# A nanobody against glycine cleavage system H protein

The starting design is a nanobody modelled with its three binding loops (CDR1, CDR2 and CDR3) and part of its framework against a bacterial glycine cleavage system H protein.

Target sequence: MTILNDRLYAKSHEWIKFEDDGTAAIGISDFAQHAMGGIVFVELPEIGDLLEIGKGFAEVESVKSVADIYAPVGGMVREINEELLDSPELINKDPYGMWLVKLEAITEKGELLEAAVYEQVIETEEH

Starting nanobody: QVQLQESGGGLVQPGGSLRLSCAASGRTFDSDTMSWFRQAPGKEREFVATALRRRGRTFYADSVQGRFTVSRDNAKNTVYLQMNSLKPEDTAVYYCAIFEARGIGSGLDYWGQGTQVTVSS

Folding the sequences together gives this model.
Amino acid sequence: MTILNDRLYAKSHEWIKFEDDGTAAIGISDFAQHAMGGIVFVELPEIGDLLEIGKGFAEVESVKSVADIYAPVGGMVREINEELLDSPELINKDPYGMWLVKLEAITEKGELLEAAVYEQVIETEEH
Amino acid sequence: QVQLQESGGGLVQPGGSLRLSCAASGRTFDSDTMSWFRQAPGKEREFVATALRRRGRTFYADSVQGRFTVSRDNAKNTVYLQMNSLKPEDTAVYYCAIFEARGIGSGLDYWGQGTQVTVSS
């Protein structure tokens, strides 16, 4: 399992990468895509939607699993990754490059974990 | 407590049709994804079709696209699979599955015991 040090993680396996312009991208970790298996569908929010911490904003579906994707921060959806509407399996191939949404107007932040702490979370769940 | 019961399987000639049903009991599943899988002898279980929980959307494996139709009746807690233009390679035990939507790695899944579909050549 790969864990990158350039972003933060939620216990629910979303990653968030903040940009210098005050926006952020959200996706799911390499552990999450392994746990899901082959992804066949992604339901994304609409541009302009307001995300609330701890609330599901997207859904990922595979041949064997369905999961809600929770918002790690509050903010407004600026962009959705439309490539995933046609090719959702790209999440399996590049979970850190295939962001789900980009946010602006970020407000509150939930519990965000550095890579080292997130590594301990996934080690616990593997057992 | 939760039980899934498939029905409607049987023997059919190539080109024929069957309609499978899967009745769920124990709780309602109107907010859950309902899917069909199949397993032929000596092969791994494979995905067939899904009735997604949101917006009435459906998704199909390439091998059945255009021939099979999945639908659901939330009032009856039941998912259906209409199988048309059946081929010998569709011969398998068909399973319904219900996936409880939750966070990654924490959802529950429910499986039926299966119904046999045999397409004789």

Residues are numbered sequentially along each chain, without an antibody numbering scheme. The binder's CDR2 sets arginines against the target's acidic Glu43, Glu59 and Asp68. CDR1 and CDR3 meet over the target's Val66, while CDR3 also reaches a hydrophobic patch around Met36. Framework phenylalanines rest on the target's Val63.

All structures and binding effects described here come from computation, not from experiment. Each round changes the working design, the best so far, and is compared with it.

## Around the target's Val66 and Val40

Round 1 changes alanine 101 to isoleucine in CDR3, where the alanine lies against the target's Val66. The change is disfavored by the calculation, and Ala101 stays. No reliable binding arrangement emerges, but a branched side chain may be too bulky for a space that a methyl group already fills.

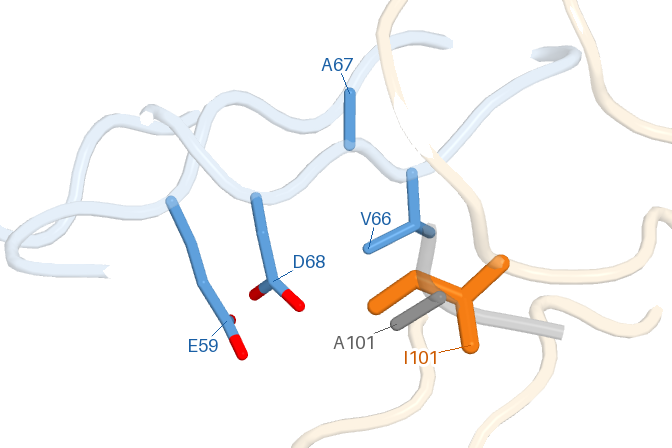
Alanine 101 to isoleucine near the target's Val66 and Asp68, with the old side chain gray, the new one orange and target residues blue. The close-ups each come from a single predicted structure, whose polar contacts are dashed; the discussion ignores those that don't recur across predictions.

Round 2 changes threonine 33 to asparagine in CDR1 and isoleucine 104 to valine in CDR3. The threonine touches the target's Val66, and the isoleucine sits among its Ile28, Ala32, Met36, Ala67 and Ile69. The pair is expected to hurt and is dropped. The variant's placement is uncertain. Both changes remove a methyl group from a hydrophobic contact, so either could be responsible.

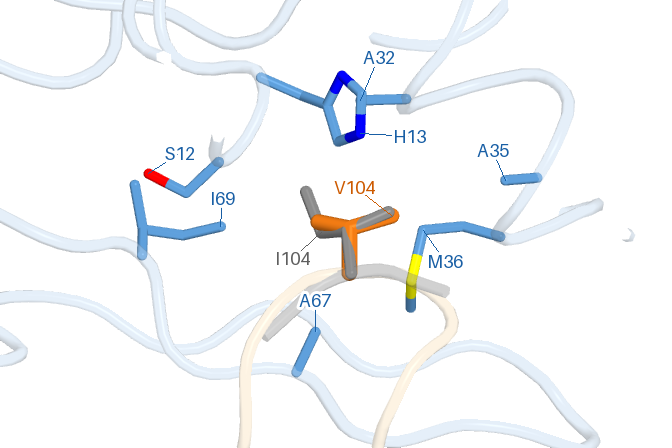
Isoleucine 104 to valine, near the target's Ala32, Met36, Ala67 and Ile69.

Round 3 changes threonine 33 to proline and, in CDR2, phenylalanine 59 to leucine. The old residues contact the target's Val66 and Val40, respectively. This variant is inferior by the score and is set aside. It too lacks a dependable model. Proline could strain CDR1, but its effect cannot be separated from the leucine's.

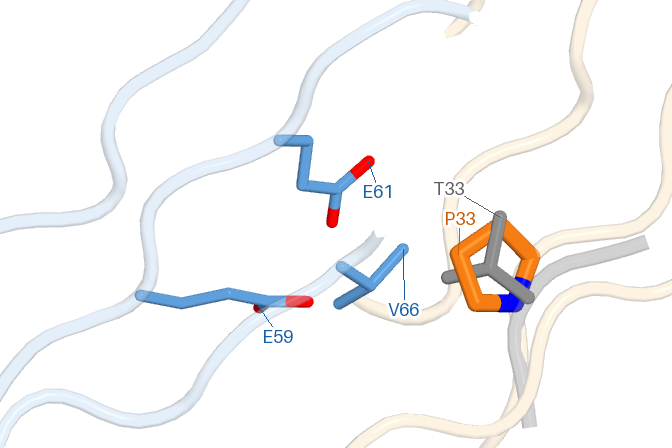
Threonine 33 to proline, with the target's Glu59, Glu61 and Val66.

Round 4 changes arginine 54 to isoleucine and phenylalanine 59 to valine, both in CDR2. The arginine leans on the target's Glu43 and forms salt bridges with Glu59 and Asp68, while the phenylalanine covers Val40. Weaker binding is predicted, so the starting design remains. The complex is not modelled with confidence, though replacing a positive charge with hydrocarbon beside acidic residues is a plausible cost.

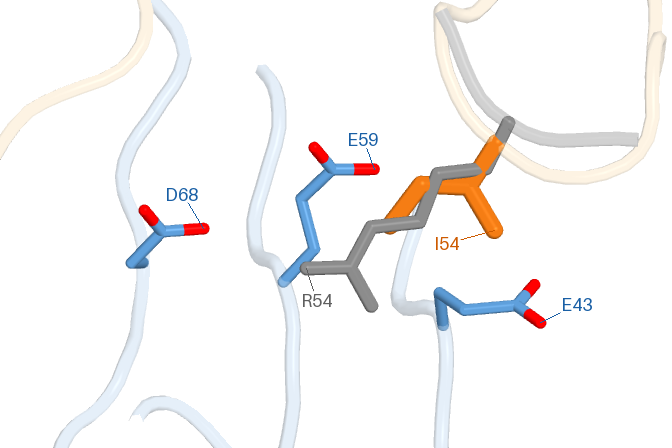
Arginine 54 to isoleucine beside the target's Glu43, Glu59 and Asp68.

Round 5 changes only phenylalanine 59 to glycine, removing the ring that rests on the target's Val40. The calculation favors this, and Gly59 enters the working design. The glycine only grazes the target's Phe41, but the interface rearranges. The binder's Phe47 moves from Val63 to Val40, its Thr50 meets Phe41, and its Ser35 hydrogen-bonds to Glu61. Meanwhile, the binder's Leu52 leaves Glu61 and its Arg54 leaves Glu43. Removing the side chain probably lets the nanobody settle into a better fit.

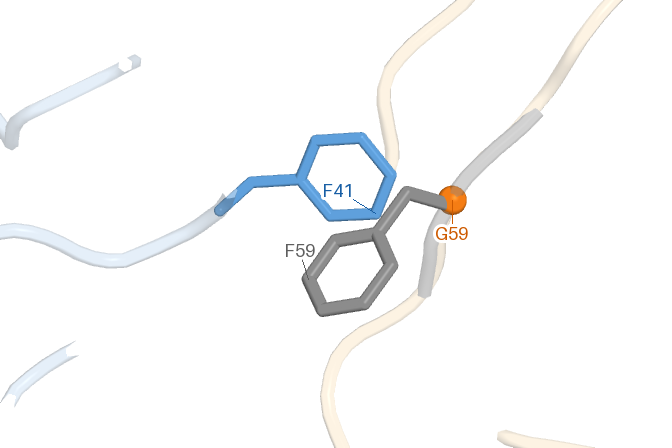
Phenylalanine 59 to glycine near the target's Phe41, with the old binder laid onto the new pose.

Round 6 changes serine 35 to asparagine in CDR1 and glycine 59 to threonine. The serine hydrogen-bonds to the target's Glu61, and the glycine just reaches Phe41. The pair is predicted to be severely damaging and is discarded. No trustworthy arrangement is found. Both side chains grow, which may undo the new fit, but the blame cannot be divided.

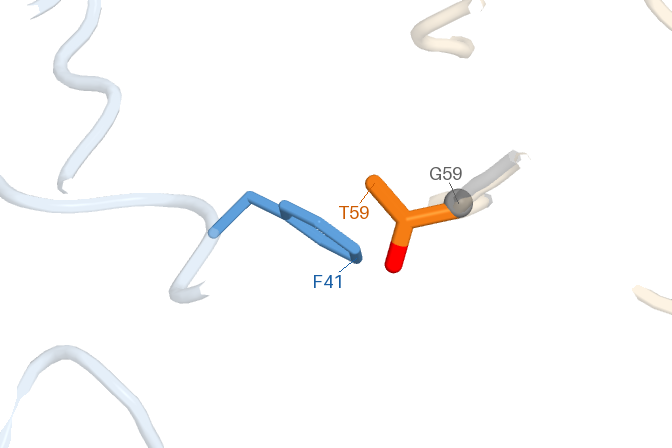
Glycine 59 to threonine near the target's Phe41, with the variant laid onto the earlier design's pose.

Round 7 changes arginine 57 to serine in CDR2 and alanine 101 to leucine. The arginine now lies along the target's Glu43 and pairs with its charge, and the alanine still touches Val66. This variant is predicted to bind far more weakly and is not kept. Its position on the target is unresolved. Loss of the salt bridge, crowding like that suspected in round 1, or both could account for it.

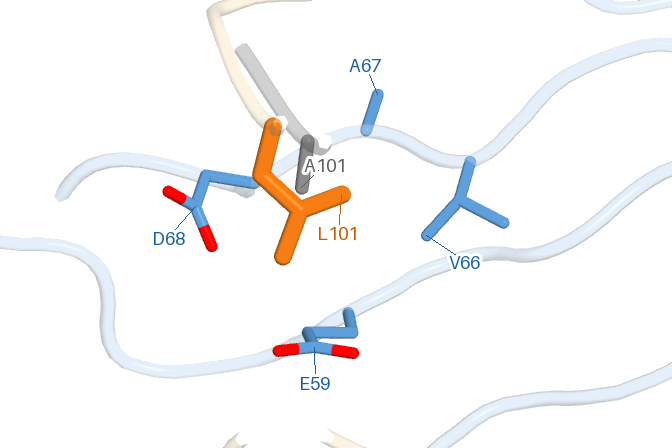
Alanine 101 to leucine, with the target's Glu59, Val66, Ala67 and Asp68.

Round 8 changes alanine 101 to glycine, taking away the methyl group against the target's Val66. The change is predicted to be tolerated, with no clear gain, so Ala101 stays. Contact with Val66 becomes faint. The binder's Phe99 gains the target's Glu61, while its Ile104 loses Ile28 and Ile69. Together with the isoleucine and leucine results, this suggests that smallness matters more here than the methyl contact.

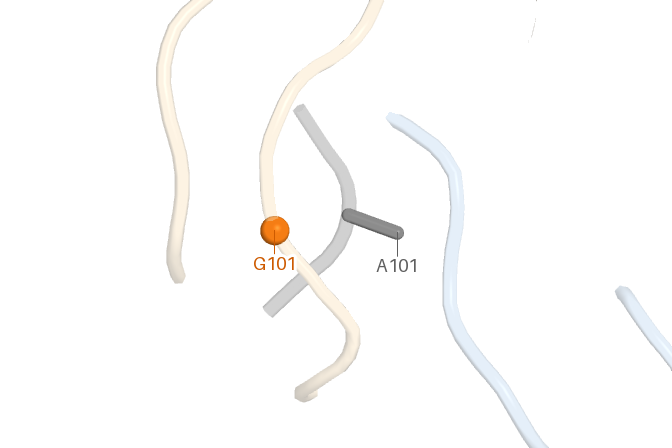
Alanine 101 to glycine, with the old binder laid onto the new pose and no target residue close enough to draw.

## The acidic strands and the patch around Met36

Round 9 changes threonine 33 to tryptophan and, in CDR2, leucine 52 to threonine. The old threonine touches the target's Val66, and the leucine lies over Phe41 and Glu43. The pair is predicted to be advantageous, and both changes are carried forward. Trp33 spreads across the target's Phe41, Glu43, Glu59, Glu61 and Val66 and hydrogen-bonds to Glu59, while Thr52 stays against Glu43. The broad ring could help, as could a smaller, polar residue beside the acid. This round cannot distinguish them.

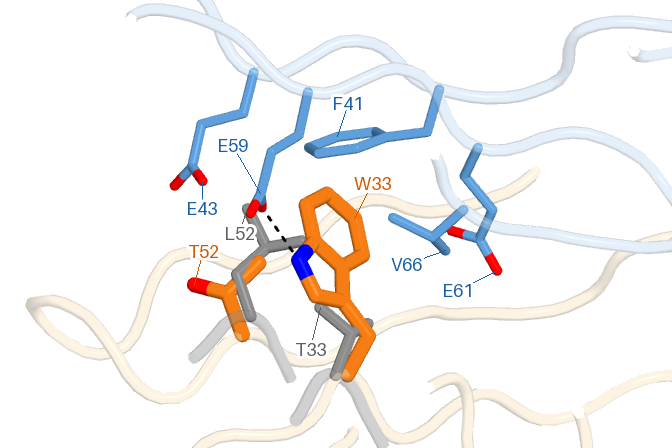
Threonine 33 to tryptophan and leucine 52 to threonine, with the target's Phe41, Glu43, Glu59, Glu61 and Val66.

Round 10 changes isoleucine 104 to leucine. The isoleucine nestles among the target's His13, Ile28, Ala32, Met36, Ala67 and Ile69. Leucine is inferior by the score, and Ile104 is retained. The new residue touches the same partners, and the binder's Arg54 even adds a salt bridge to Asp68 and a backbone hydrogen bond to Glu43. The contacts do not explain the loss, although isoleucine's branching may fit the hollow better.

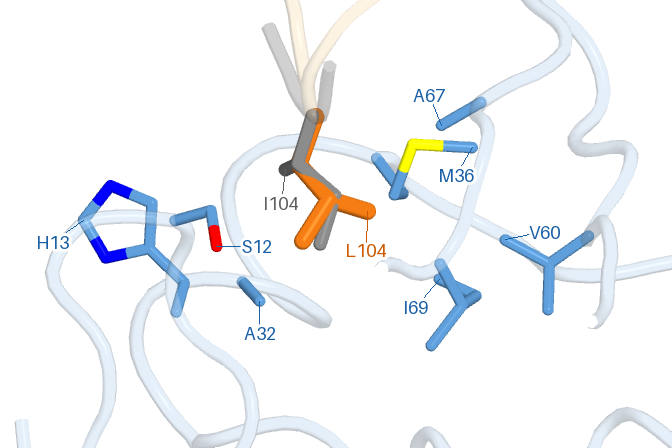
Isoleucine 104 to leucine among the target's His13, Ala32, Met36, Ala67 and Ile69.

Round 11 changes glycine 103 to serine in CDR3, where the glycine skims the target's Ala67, Asp68 and Tyr70. Tighter binding is predicted, and Ser103 joins the working design. Its own contacts remain just as light, while the binder's Arg54 gains a salt bridge with Asp68. Serine may steady the loop by restricting its backbone, but the contacts offer little direct explanation.

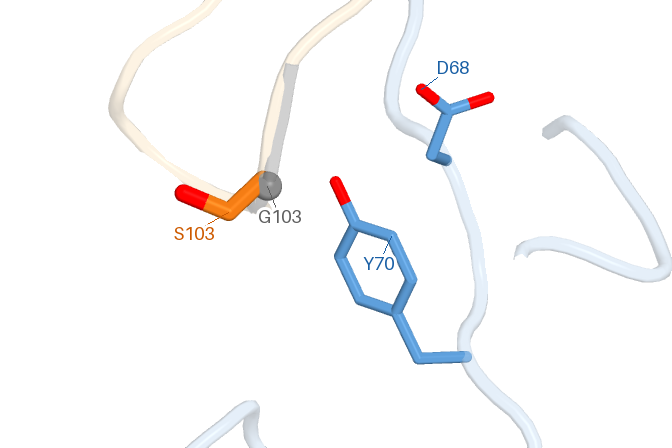
Glycine 103 to serine beside the target's Asp68 and Tyr70.

Round 12 changes tryptophan 33 to threonine, the starting residue, removing the ring that stretches from the target's Phe41 to Val66. The reversal is expected to help and is kept. Thr33 preserves the hydrogen bond to Glu59 and the contact with Val66, although the binder's Arg53 no longer lies against Glu59 and its Arg54 loses the salt bridge there. The ring's extra coverage thus appears unnecessary. Thr52 may have supplied the gain in round 9, though it was never tried alone.

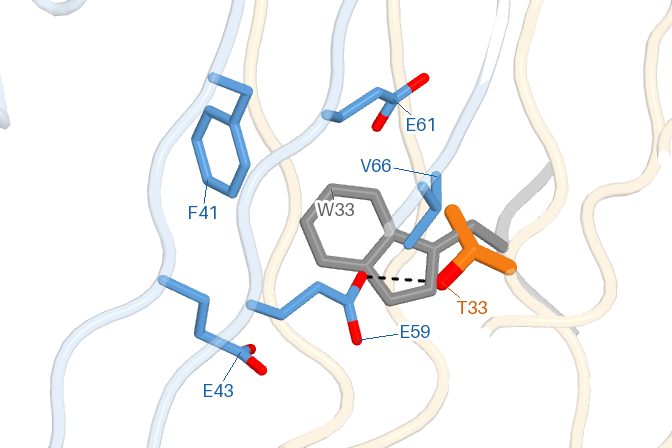
Tryptophan 33 to threonine, with the target's Phe41, Glu43, Glu59, Glu61 and Val66.

Round 13 changes threonine 50 to isoleucine in CDR2. The threonine rests on the target's Phe41 and hydrogen-bonds to Glu61. The calculation strongly disfavors the change, so Thr50 stays. Isoleucine touches both partners but has no hydroxyl for the hydrogen bond. It probably covers the carboxylate of Glu61 without offering it a polar partner, which is costly.

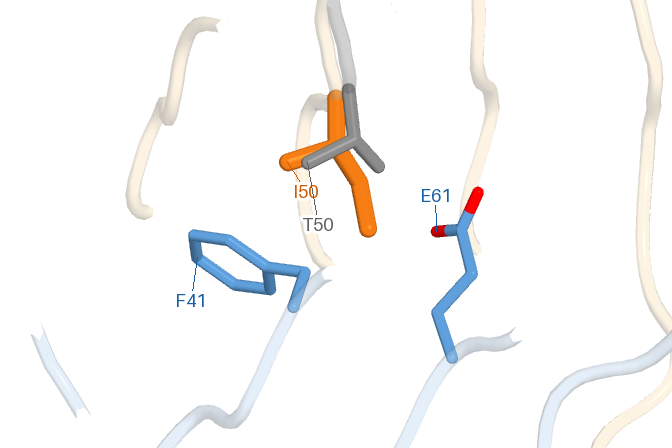
Threonine 50 to isoleucine beside the target's Phe41 and Glu61.

## The edges of CDR3 and the tip of CDR2

Round 14 changes glycine 107 to tyrosine in CDR3, where the glycine makes only glancing contact with the target's Val66. This is expected to hurt badly and is rejected. Tyr107 lies against the target's Ser65, and the binder's Arg102 gains a backbone hydrogen bond to Val66, but its Ile104 loses Ala67. The ring may displace the loop, or the loop may need a backbone shape that glycine adopts more easily.

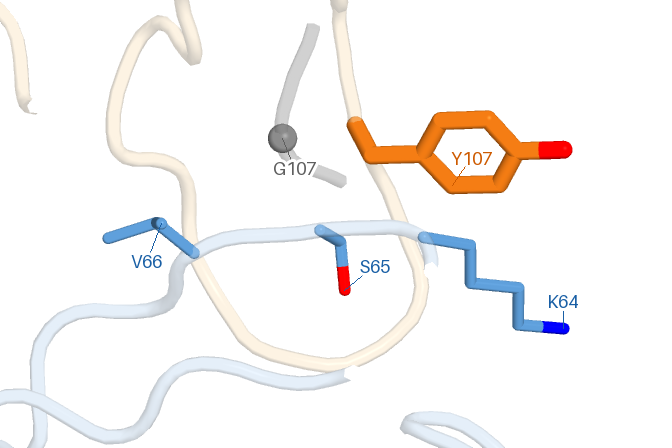
Glycine 107 to tyrosine, with the target's Lys64, Ser65 and Val66.

Round 15 changes arginine 53 to serine in CDR2 and aspartate 109 to alanine in CDR3. The arginine forms salt bridges with the target's Glu59 and Asp68, and the aspartate only brushes Lys64. The variant is superior by the score and becomes the working design. Ser53 has no lasting target contact, and Ala109 remains marginal, but the binder's Arg54 regains its salt bridge to Glu59. Neighboring arginines may have been competing for the same acids, though the alanine could also contribute.

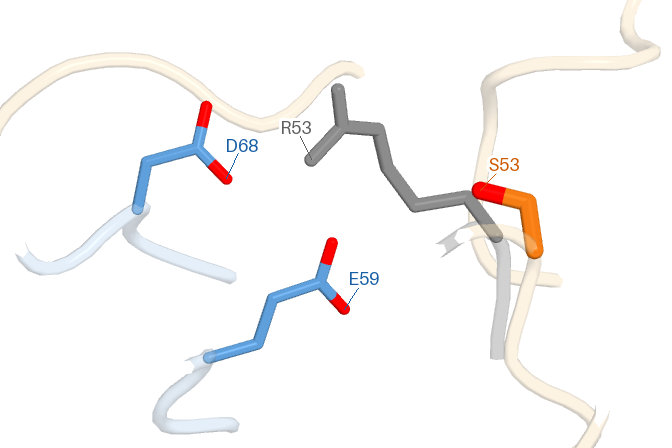
Arginine 53 to serine near the target's Glu59 and Asp68.

Round 16 changes arginine 55 to tyrosine and glycine 56 to proline in CDR2. The arginine lies against the target's Glu43 and Pro45, with a backbone hydrogen bond to Glu43 and a salt bridge to Asp49. The glycine scarcely meets Glu43. The pair is predicted to be damaging and is left behind. Neither new residue holds a steady target contact. The binder's Arg54 abandons the target's Gly56, Glu59 and Asp68 for Glu43, and its Ser53 hydrogen-bonds to Glu59. Lost charge, a loop reshaped by proline, or both may be responsible.

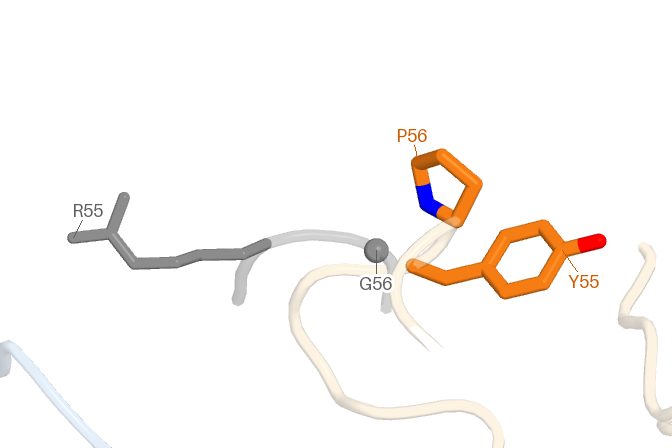
Arginine 55 to tyrosine and glycine 56 to proline, with the old binder laid onto the new pose and no target residue close enough to draw.

Round 17 changes glycine 56 to arginine, at that same light contact with the target's Glu43. Predicted binding is about the same, and the glycine is kept. The arginine also hardly reaches Glu43, which suggests that extra positive charge does little without a partner in place.

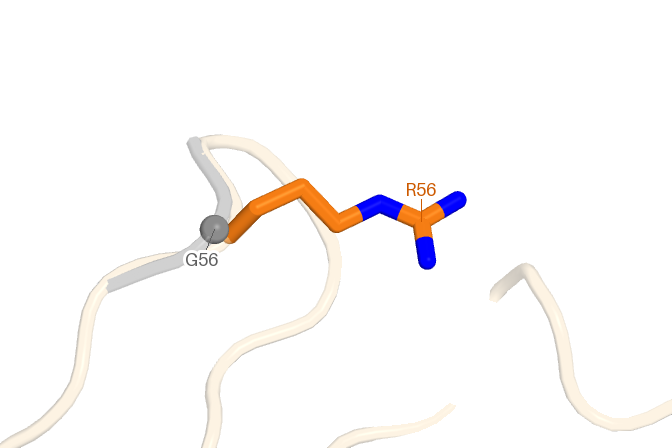
Glycine 56 to arginine, with no target residue close enough to draw.

## What the target wants from a binder

The best design is the one from round 15, which carries Thr52, Ser53, Gly59, Ser103 and Ala109 in place of the starting residues. It is far superior to the start by the score, and its interface is modelled with confidence.

Final nanobody: QVQLQESGGGLVQPGGSLRLSCAASGRTFDSDTMSWFRQAPGKEREFVATATSRRGRTGYADSVQGRFTVSRDNAKNTVYLQMNSLKPEDTAVYYCAIFEARSIGSGLAYWGQGTQVTVSS

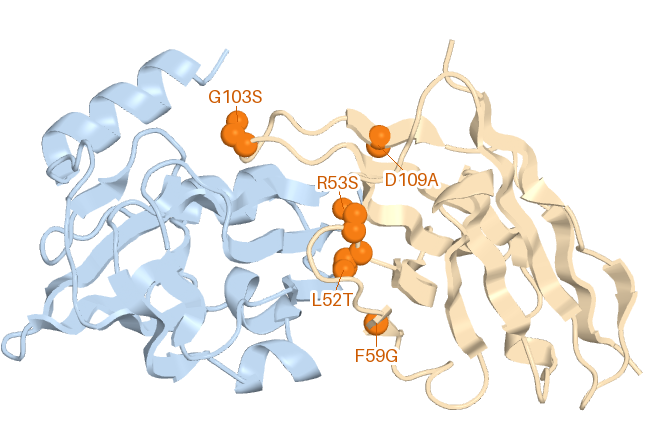
The final complex, with the target pale blue, the binder pale orange and side chains that differ from the start as orange spheres.

The predictions favor small hydroxyl-bearing residues against the target's acidic strands. The binder's Thr33 hydrogen-bonds to Glu59, its Ser35 and Thr50 to Glu61, and its Thr52 to Glu43. Longer-reaching arginines appear useful where each has its own partners: the binder's Arg54 pairs with Glu59 and Asp68, Arg55 with Asp49, and Arg57 with Glu46. Arginine at 53 is dispensable alongside Ala109, and at 56 it adds nothing evident.

For hydrophobic contact, the predictions favor isoleucine at binder position 104, in the hollow around the target's Met36, with serine before it and the backbone of Arg102 bonded to the target's Asp68. The binder's Phe37, Phe47 and Phe99, never varied, cover the target's Val63, Val40 and Lys64 to Val66, respectively.

Elsewhere the calculation favors leaving room, with glycine at binder positions 59 and 107 and alanine or glycine at 101. It argues against bulk at these sites, against losing the hydroxyl at 50, and against assuming that a side chain is better because it touches more of the target.